Mutating a minibinder against the flagellar protein FliJ

The target was the flagellar FliJ protein from Bacillaceae.

Target sequence: MAYEFRLSKIMAIKSNEKDELLSQYNQSLQQFETAGEKLYKKLKEKETLIEQHTGKMKQGLSILEITSFQQFLTSAERVIERLQQEVMFARQQMNLKKLKLEEKNIEVKKYEKLKKRDYDSYITAEKQLEAKQMDELSLQQYMLHRN

Starting sequence of the 70-residue minibinder: SDEHARALLLFMLQANKVQKFLSKKQAKKVEKLANEAQAHLKKNGHLTPKQMKEIKKLFGKLKKIEKKAQ

Folding the sequences together gives this model.
Amino acid sequence: MAYEFRLSKIMAIKSNEKDELLSQYNQSLQQFETAGEKLYKKLKEKETLIEQHTGKMKQGLSILEITSFQQFLTSAERVIERLQQEVMFARQQMNLKKLKLEEKNIEVKKYEKLKKRDYDSYITAEKQLEAKQMDELSLQQYMLHRN
Amino acid sequence: SDEHARALLLFMLQANKVQKFLSKKQAKKVEKLANEAQAHLKKNGHLTPKQMKEIKKLFGKLKKIEKKAQ
């Protein structure tokens, strides 16, 4: 007789929920990485322009060049602040999804443990039944040969 | 400070890159430092020297983990 785990349908449901949470977590990882790359790029752009401006100061700058640089800095700082908020939010979402996935994984592992215990009990019961059937066959053979 | 913001960002990105190779203890240490540093930077505009030192130290360890995993 083939082994069947009575809670297999609920275990499958929990496993599917885990897979969905894993997908959501992987998506949040990419969202965090994308946000981080945007911020890094903008920080690097600001750094580069500051270095170029500093170099030109030794040669003398027009009032227009000074004004344009200040406008760029103000704009870059506003974009950087927005991207910092975006990175913070993305990281918080990633951490939340990780916690939800971990909680679901613990639940799935509980069902896996129950299945293992149930299977071990089934195997033990099957071995006991086989031994009993062999004893019964041996007794029947003995009885047949007495006459 | 842009320098501090960039250092923290690079630390967080590196930690994310190698997260599946981190022990549970290492991951907890990384998350605590990242959370505390991020909050401090938002409030004060800079990180403390202690925070910067720890970020640089742990970033180096994360780089070694990445190299070993390849």

All structures and binding effects described here were computed, and none was measured.

The first step was N35A, in helix 2 of the binder, where Asn35 had formed a hydrogen bond with the target's Arg91. The variant was predicted to perform far worse than the starting sequence and was dropped. It could not be placed reliably on FliJ, so there were no new contacts to inspect. Losing a polar side chain beside that arginine may have mattered.

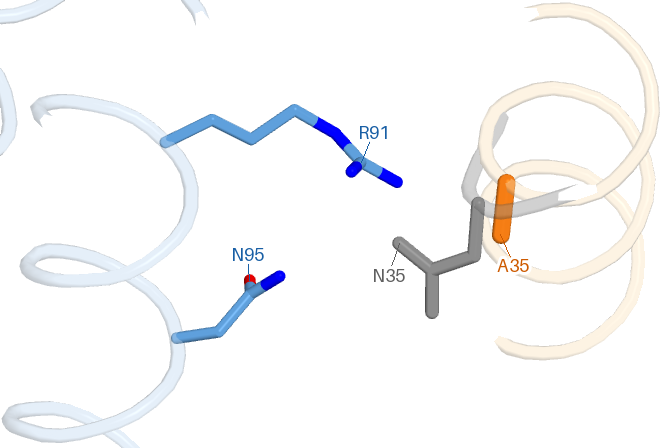
N35A is shown with the target's Arg91 and Asn95, with the old side chain in gray, the new one in orange and target residues in blue. These views use one predicted model apiece and draw its polar contacts as dashes; some don't hold up in repeat predictions, and the text doesn't count them.

The next step was Q19S+K64E. The binder's Gln19, in helix 1, had hydrogen-bonded to the target's Tyr25, while Lys64, in helix 3, had made no consistent contact with FliJ. The computed effect was strongly favorable, and this variant became the parent sequence, the design on which further mutations were made. The binder shifted, leaving Ser19 just grazing the target's Lys98 and Glu64 still without a steady partner. Elsewhere, its Met12 now packed against the target's Arg91, and its Asn16 hydrogen-bonded to the target's Glu33. The shorter serine may have let helix 1 settle differently, but neither mutation was tried alone, so the credit belonged to the pair.

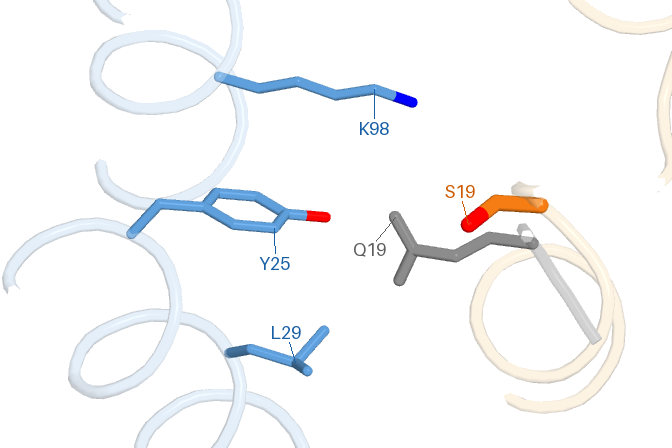
Q19S is shown with the target's Tyr25, Leu29 and Lys98.

N35E replaced the binder's Asn35, still hydrogen-bonded to the target's Arg91, with an acidic residue. It left the design a weaker predicted binder than the parent sequence and was set aside. A glutamate near an arginine might suggest a salt bridge, yet Glu35 formed no lasting contact with FliJ. Opposite charges also need suitable geometry, which this position apparently did not offer.

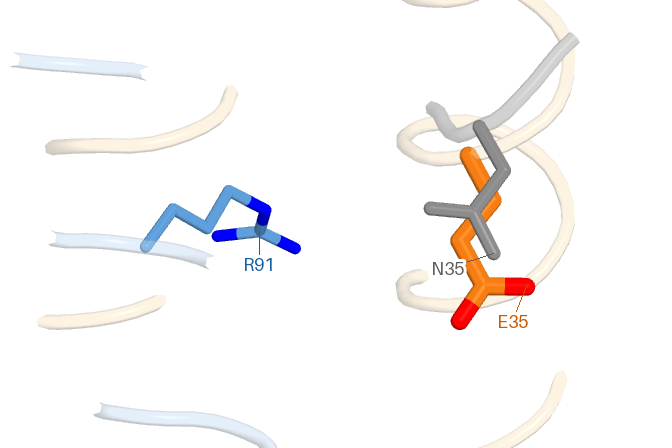
N35E is shown with the target's Arg91.

E31R+Q38M changed two residues in the binder's helix 2. Glu31 had formed a salt bridge with the target's Arg91 and a hydrogen bond with its Asn95, and Gln38 had rested against the target's Met88. The pair strongly disfavored predicted binding and was discarded. No dependable binding arrangement emerged. Placing a positive charge beside the target's arginine was a plausible cause, although the methionine could have contributed.

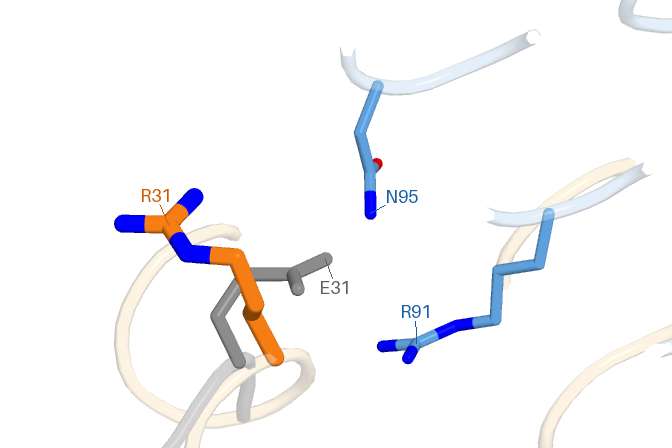
E31R is shown with the target's Arg91 and Asn95.

M12A+L41I shortened the binder's Met12, which had packed against the target's Arg91 from helix 1, and reshaped Leu41 in helix 2, which had only brushed the target's Gln84. This step severely impaired modelled binding, so the parent sequence stayed. The variant's position on FliJ was uncertain. Alanine probably could not cover the long arginine side chain as methionine had, but the two mutations were not separated.

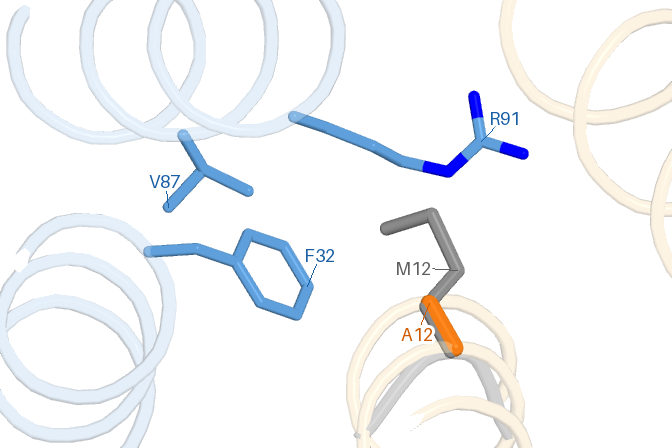
M12A is shown with the target's Phe32, Val87 and Arg91, with the variant overlaid on the parent's pose.

Next came L10M+A34G. Leu10, in the binder's helix 1, had lain against the target's Tyr40, and Ala34, in helix 2, had lightly touched the target's Arg91. Predicted recognition of FliJ was far poorer than for the parent sequence, and neither mutation was kept. The binder adopted a different pose, in which Met10 scarcely reached the target's Ile50 and Gly34 had no stable contact. Methionine is more flexible than leucine and glycine tends to destabilize helices, so either could have undermined the earlier fit.

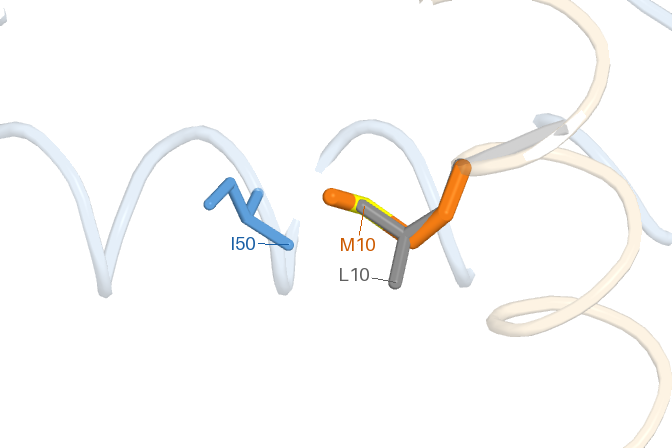
L10M is shown with the target's Ile50, with the parent binder overlaid on the variant's pose.

D2R+E31K reversed two of the binder's negative charges. Asp2, at the start of helix 1, had packed against the target's Leu43 and Lys46, forming a salt bridge with the lysine, and Glu31 had engaged the target's Arg91 and Asn95. The variant performed far worse than the parent sequence in the prediction and was rejected. It yielded no trustworthy model of the complex. Both mutations put a positive side chain where an acid had paired with a positive target residue, making repulsion at either site a reasonable inference.

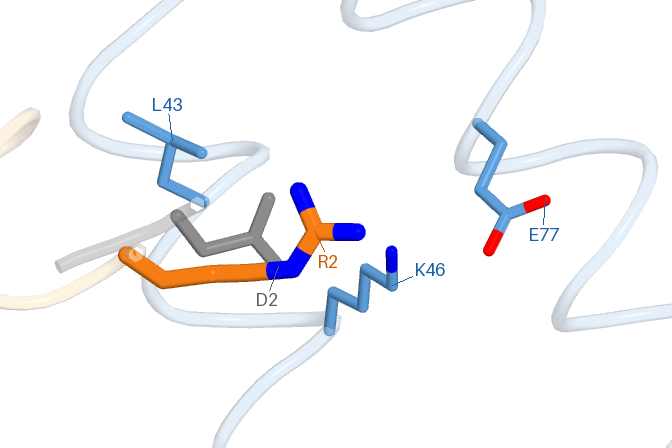
D2R is shown with the target's Leu43, Lys46 and Glu77.

M12Y+K42R altered the binder's Met12, which had leaned on the target's Arg91, and Lys42 in helix 2, which had leaned on the target's Met88. The predicted effect was highly unfavorable, and the parent sequence was retained. The binder could not be positioned with confidence. A rigid aromatic ring may have fitted poorly where methionine could bend, though the arginine's share of the loss was unknown.

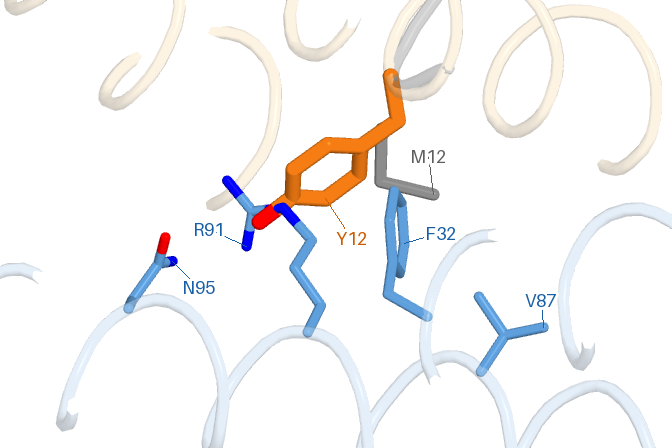
M12Y is shown with the target's Phe32, Val87, Arg91 and Asn95, with the variant overlaid on the parent's pose.

D2N neutralized the binder's Asp2 while preserving its size. The aspartate had touched the target's Leu43 and formed a salt bridge with its Lys46. The mutation made the design a stronger predicted binder and joined Q19S+K64E in the parent sequence. Asn2 still packed against both target residues, and it hydrogen-bonded to the backbone of Leu43 and to the target's Glu47. The binder's Arg6 also gained packing against that glutamate. Unlike a charged aspartate, the asparagine side chain can donate hydrogen bonds, and it would not repel a nearby acid. These advantages seemed to outweigh the lost salt bridge.

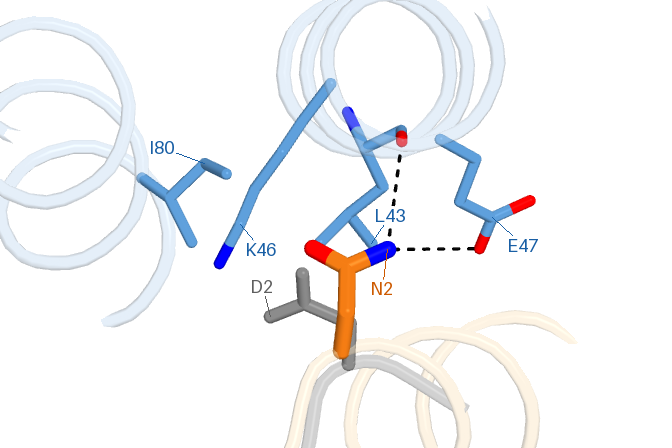
D2N is shown with the target's Leu43, Lys46, Glu47 and Ile80.

L13Q+E31W followed. Leu13, in the binder's helix 1, had packed against the target's Phe32, while Glu31 had held its bonds to the target's Arg91 and Asn95. Together the mutations disfavored computed binding and were not carried forward. Gln13 still touched the phenylalanine, and Trp31 lay against the arginine without the former salt bridge or hydrogen bond. The binder's Met12 moved from the target's Arg91 to Met88, and its Asn2 and Arg6 lost packing against the target's Lys46 and Glu47, respectively. The cost may have come from the missing polar bonds, a less hydrophobic partner for the phenylalanine, or both.

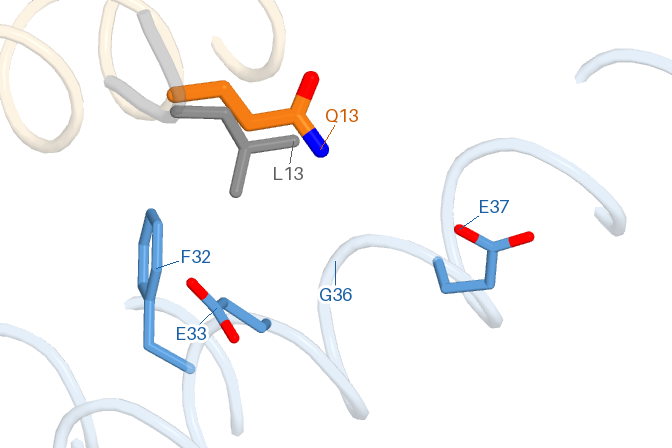
L13Q is shown with the target's Phe32, Glu33, Gly36 and Glu37.

N2Q+N16R lengthened two side chains in the binder's helix 1. Asn2 had sat among the target's Leu43, Lys46 and Glu47, and Asn16 had by now come to pack against the target's Phe32 and Met94. The combination was predicted to impair binding greatly and was dropped. No reliable pose was found. Glutamine may have overreached the hydrogen-bonding site, or the large, charged arginine may have suited the hydrophobic patch poorly.

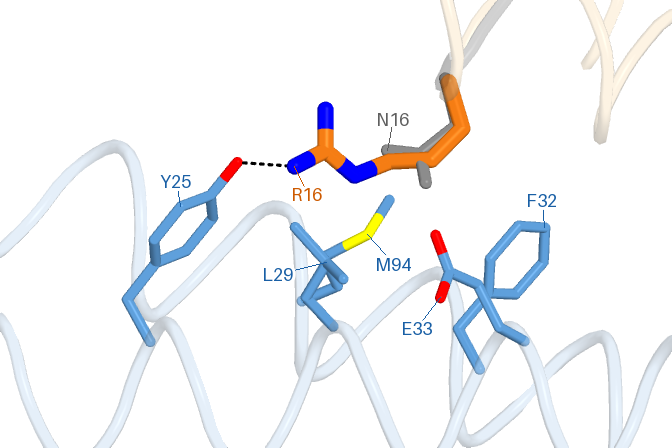
N16R is shown with the target's Tyr25, Leu29, Phe32, Glu33 and Met94.

N2Y changed only the binder's Asn2, with its hydrogen bonds to the target's Leu43 backbone and Glu47. Modelled recognition was much poorer than for the parent sequence, which stayed in place. Although the variant had no well-defined position on FliJ, this step tied the loss to a single residue. A bulky ring probably could not reproduce the close fit and bonding of the small amide.

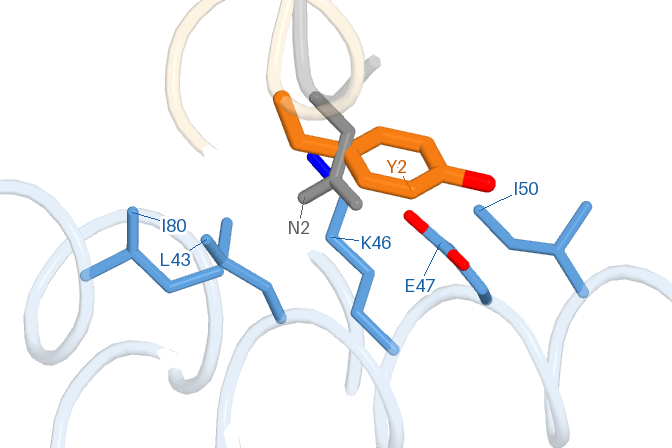
N2Y is shown with the target's Leu43, Lys46, Glu47, Ile50 and Ile80, with the variant overlaid on the parent's pose.

N16A trimmed the binder's Asn16, which had rested on the target's Phe32 and Met94. The variant was predicted to perform better than the parent sequence and replaced it. Ala16 kept both partners, while the binder's Leu13 gained packing against the target's Glu33 and its Ser19 formed a hydrogen bond with the target's Lys98. A small nonpolar side chain likely suited this hydrophobic patch better than an amide, and alanine's preference for helices may also have helped.

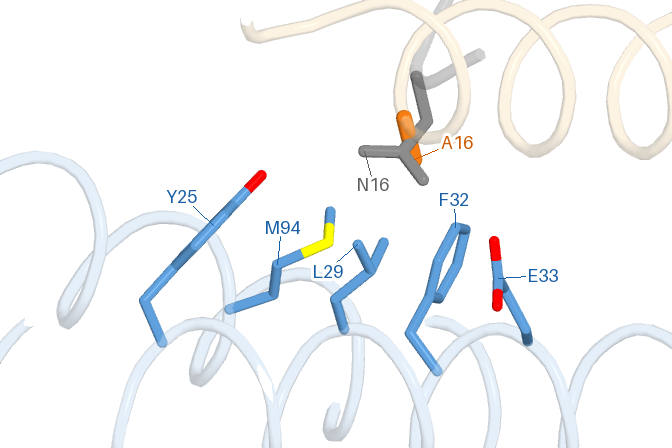
N16A is shown with the target's Tyr25, Leu29, Phe32, Glu33 and Met94.

S19I exchanged the binder's Ser19, hydrogen-bonded to the target's Lys98, for a branched hydrophobic residue. It had essentially no predicted effect, and serine was retained. Ile19 made only glancing contact with the target's Tyr25 and Lys98, and the binder's Lys42 gained packing against the target's Met88. The hydrogen bond apparently contributed little, or the added packing offset its loss.

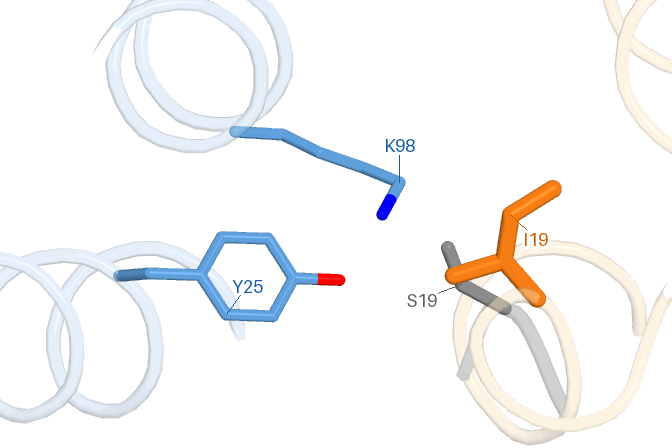
S19I is shown with the target's Tyr25 and Lys98.

N35Q extended the binder's Asn35, a hydrogen-bond partner of the target's Arg91, by one carbon. Its influence on predicted binding was about neutral, and the parent sequence was unchanged. Gln35 had no persistent contact with FliJ, so the hydrogen bond was dispensable here, and its loss alone could not explain the results with alanine and glutamate. A neutral amide may have been preferred, but the three mutations were made in different parent sequences, and the contacts left the question open.

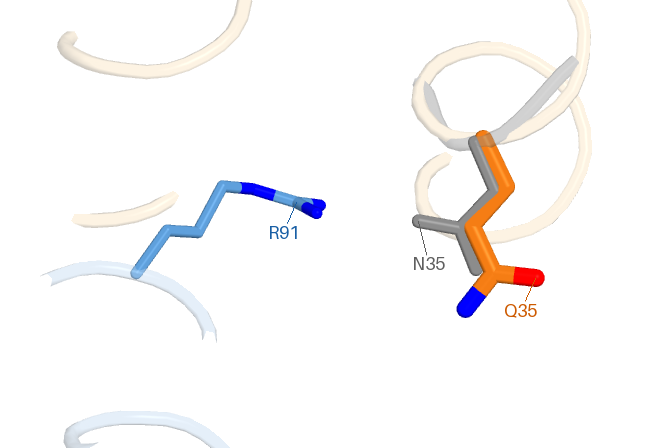
N35Q is shown with the target's Arg91.

N2W+S19A changed both ends of the contact surface on the binder's helix 1. Asn2 had nestled against the target's Leu43, Lys46 and Glu47, and Ser19 had bonded to the target's Lys98. The pair sharply impaired computed binding and was discarded. Trp2 packed only against the target's Glu47, without hydrogen bonds, and the binder's Arg6 lost its packing there. Ala19 skimmed the target's Tyr25 and Lys98. Given the results of N2Y and S19I, tryptophan was the likelier cause, though it was not tested alone.

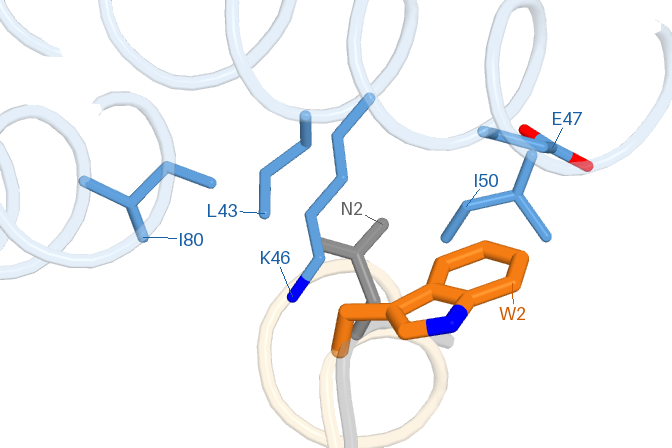
N2W is shown with the target's Leu43, Lys46, Glu47, Ile50 and Ile80.

A5R enlarged Ala5 in the binder's helix 1, which had touched the target's Leu43. Predicted recognition was roughly equal to that of the parent sequence, so alanine stayed. Arg5 packed against the target's Leu43 and Ile80 and formed a salt bridge with its Glu77. However, it also lay near the target's positively charged Lys46, and the binder's Asn2 lost packing against the target's Glu47. The gains and costs may have cancelled.

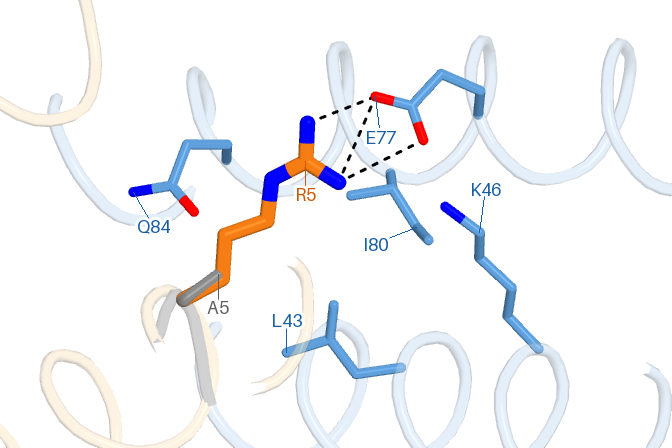
A5R is shown with the target's Leu43, Lys46, Glu77, Ile80 and Gln84.

The best design overall carried D2N+N16A+Q19S+K64E. It was predicted to bind far better than the starting sequence, with a confidently modelled interface.

Final sequence: SNEHARALLLFMLQAAKVSKFLSKKQAKKVEKLANEAQAHLKKNGHLTPKQMKEIKKLFGKLKEIEKKAQ

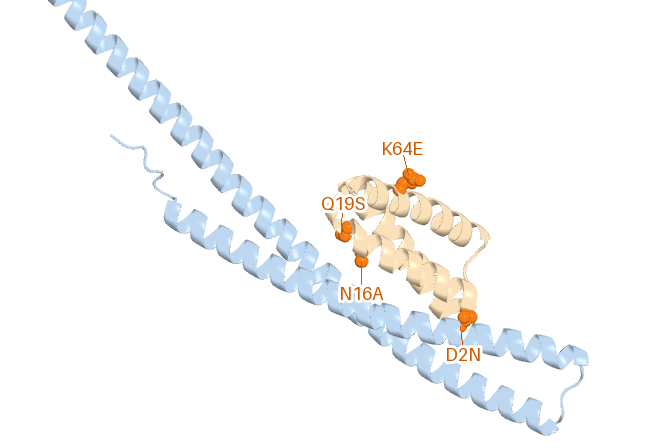
The final complex is shown with the target in pale blue, the binder in pale orange and the side chains that differ from the start as orange spheres.

Taken together, the predictions favored a binder that laid a largely hydrophobic face of helix 1 along FliJ. The binder's Ala5, Leu9 and Leu10 covered the target's surface around Leu39, Tyr40 and Leu43. Its Leu13 and Ala16 met the target's Phe32, and its flexible Met12 lay against the target's Met88 and Arg91. At binder position 16, small and nonpolar was preferred. Position 2 did best with a compact, neutral hydrogen-bond donor, which joined the binder's Arg6 in engaging the target's Glu47. Position 19 accepted serine or isoleucine, and the gain from Q19S was never separated from K64E.

On the binder's helix 2, the predictions favored keeping an acid at position 31 to pair with the target's Arg91 and Asn95, and a neutral amide at position 35, with Gln38 resting on the target's Met88. They argued against an aromatic ring at binder position 2 and against alanine or glutamate at position 35. On the weaker evidence of paired mutations, they also discouraged positive charges at binder positions 2, 16 and 31, glycine at position 34, and replacement of the binder's Leu10, Met12 or Leu13.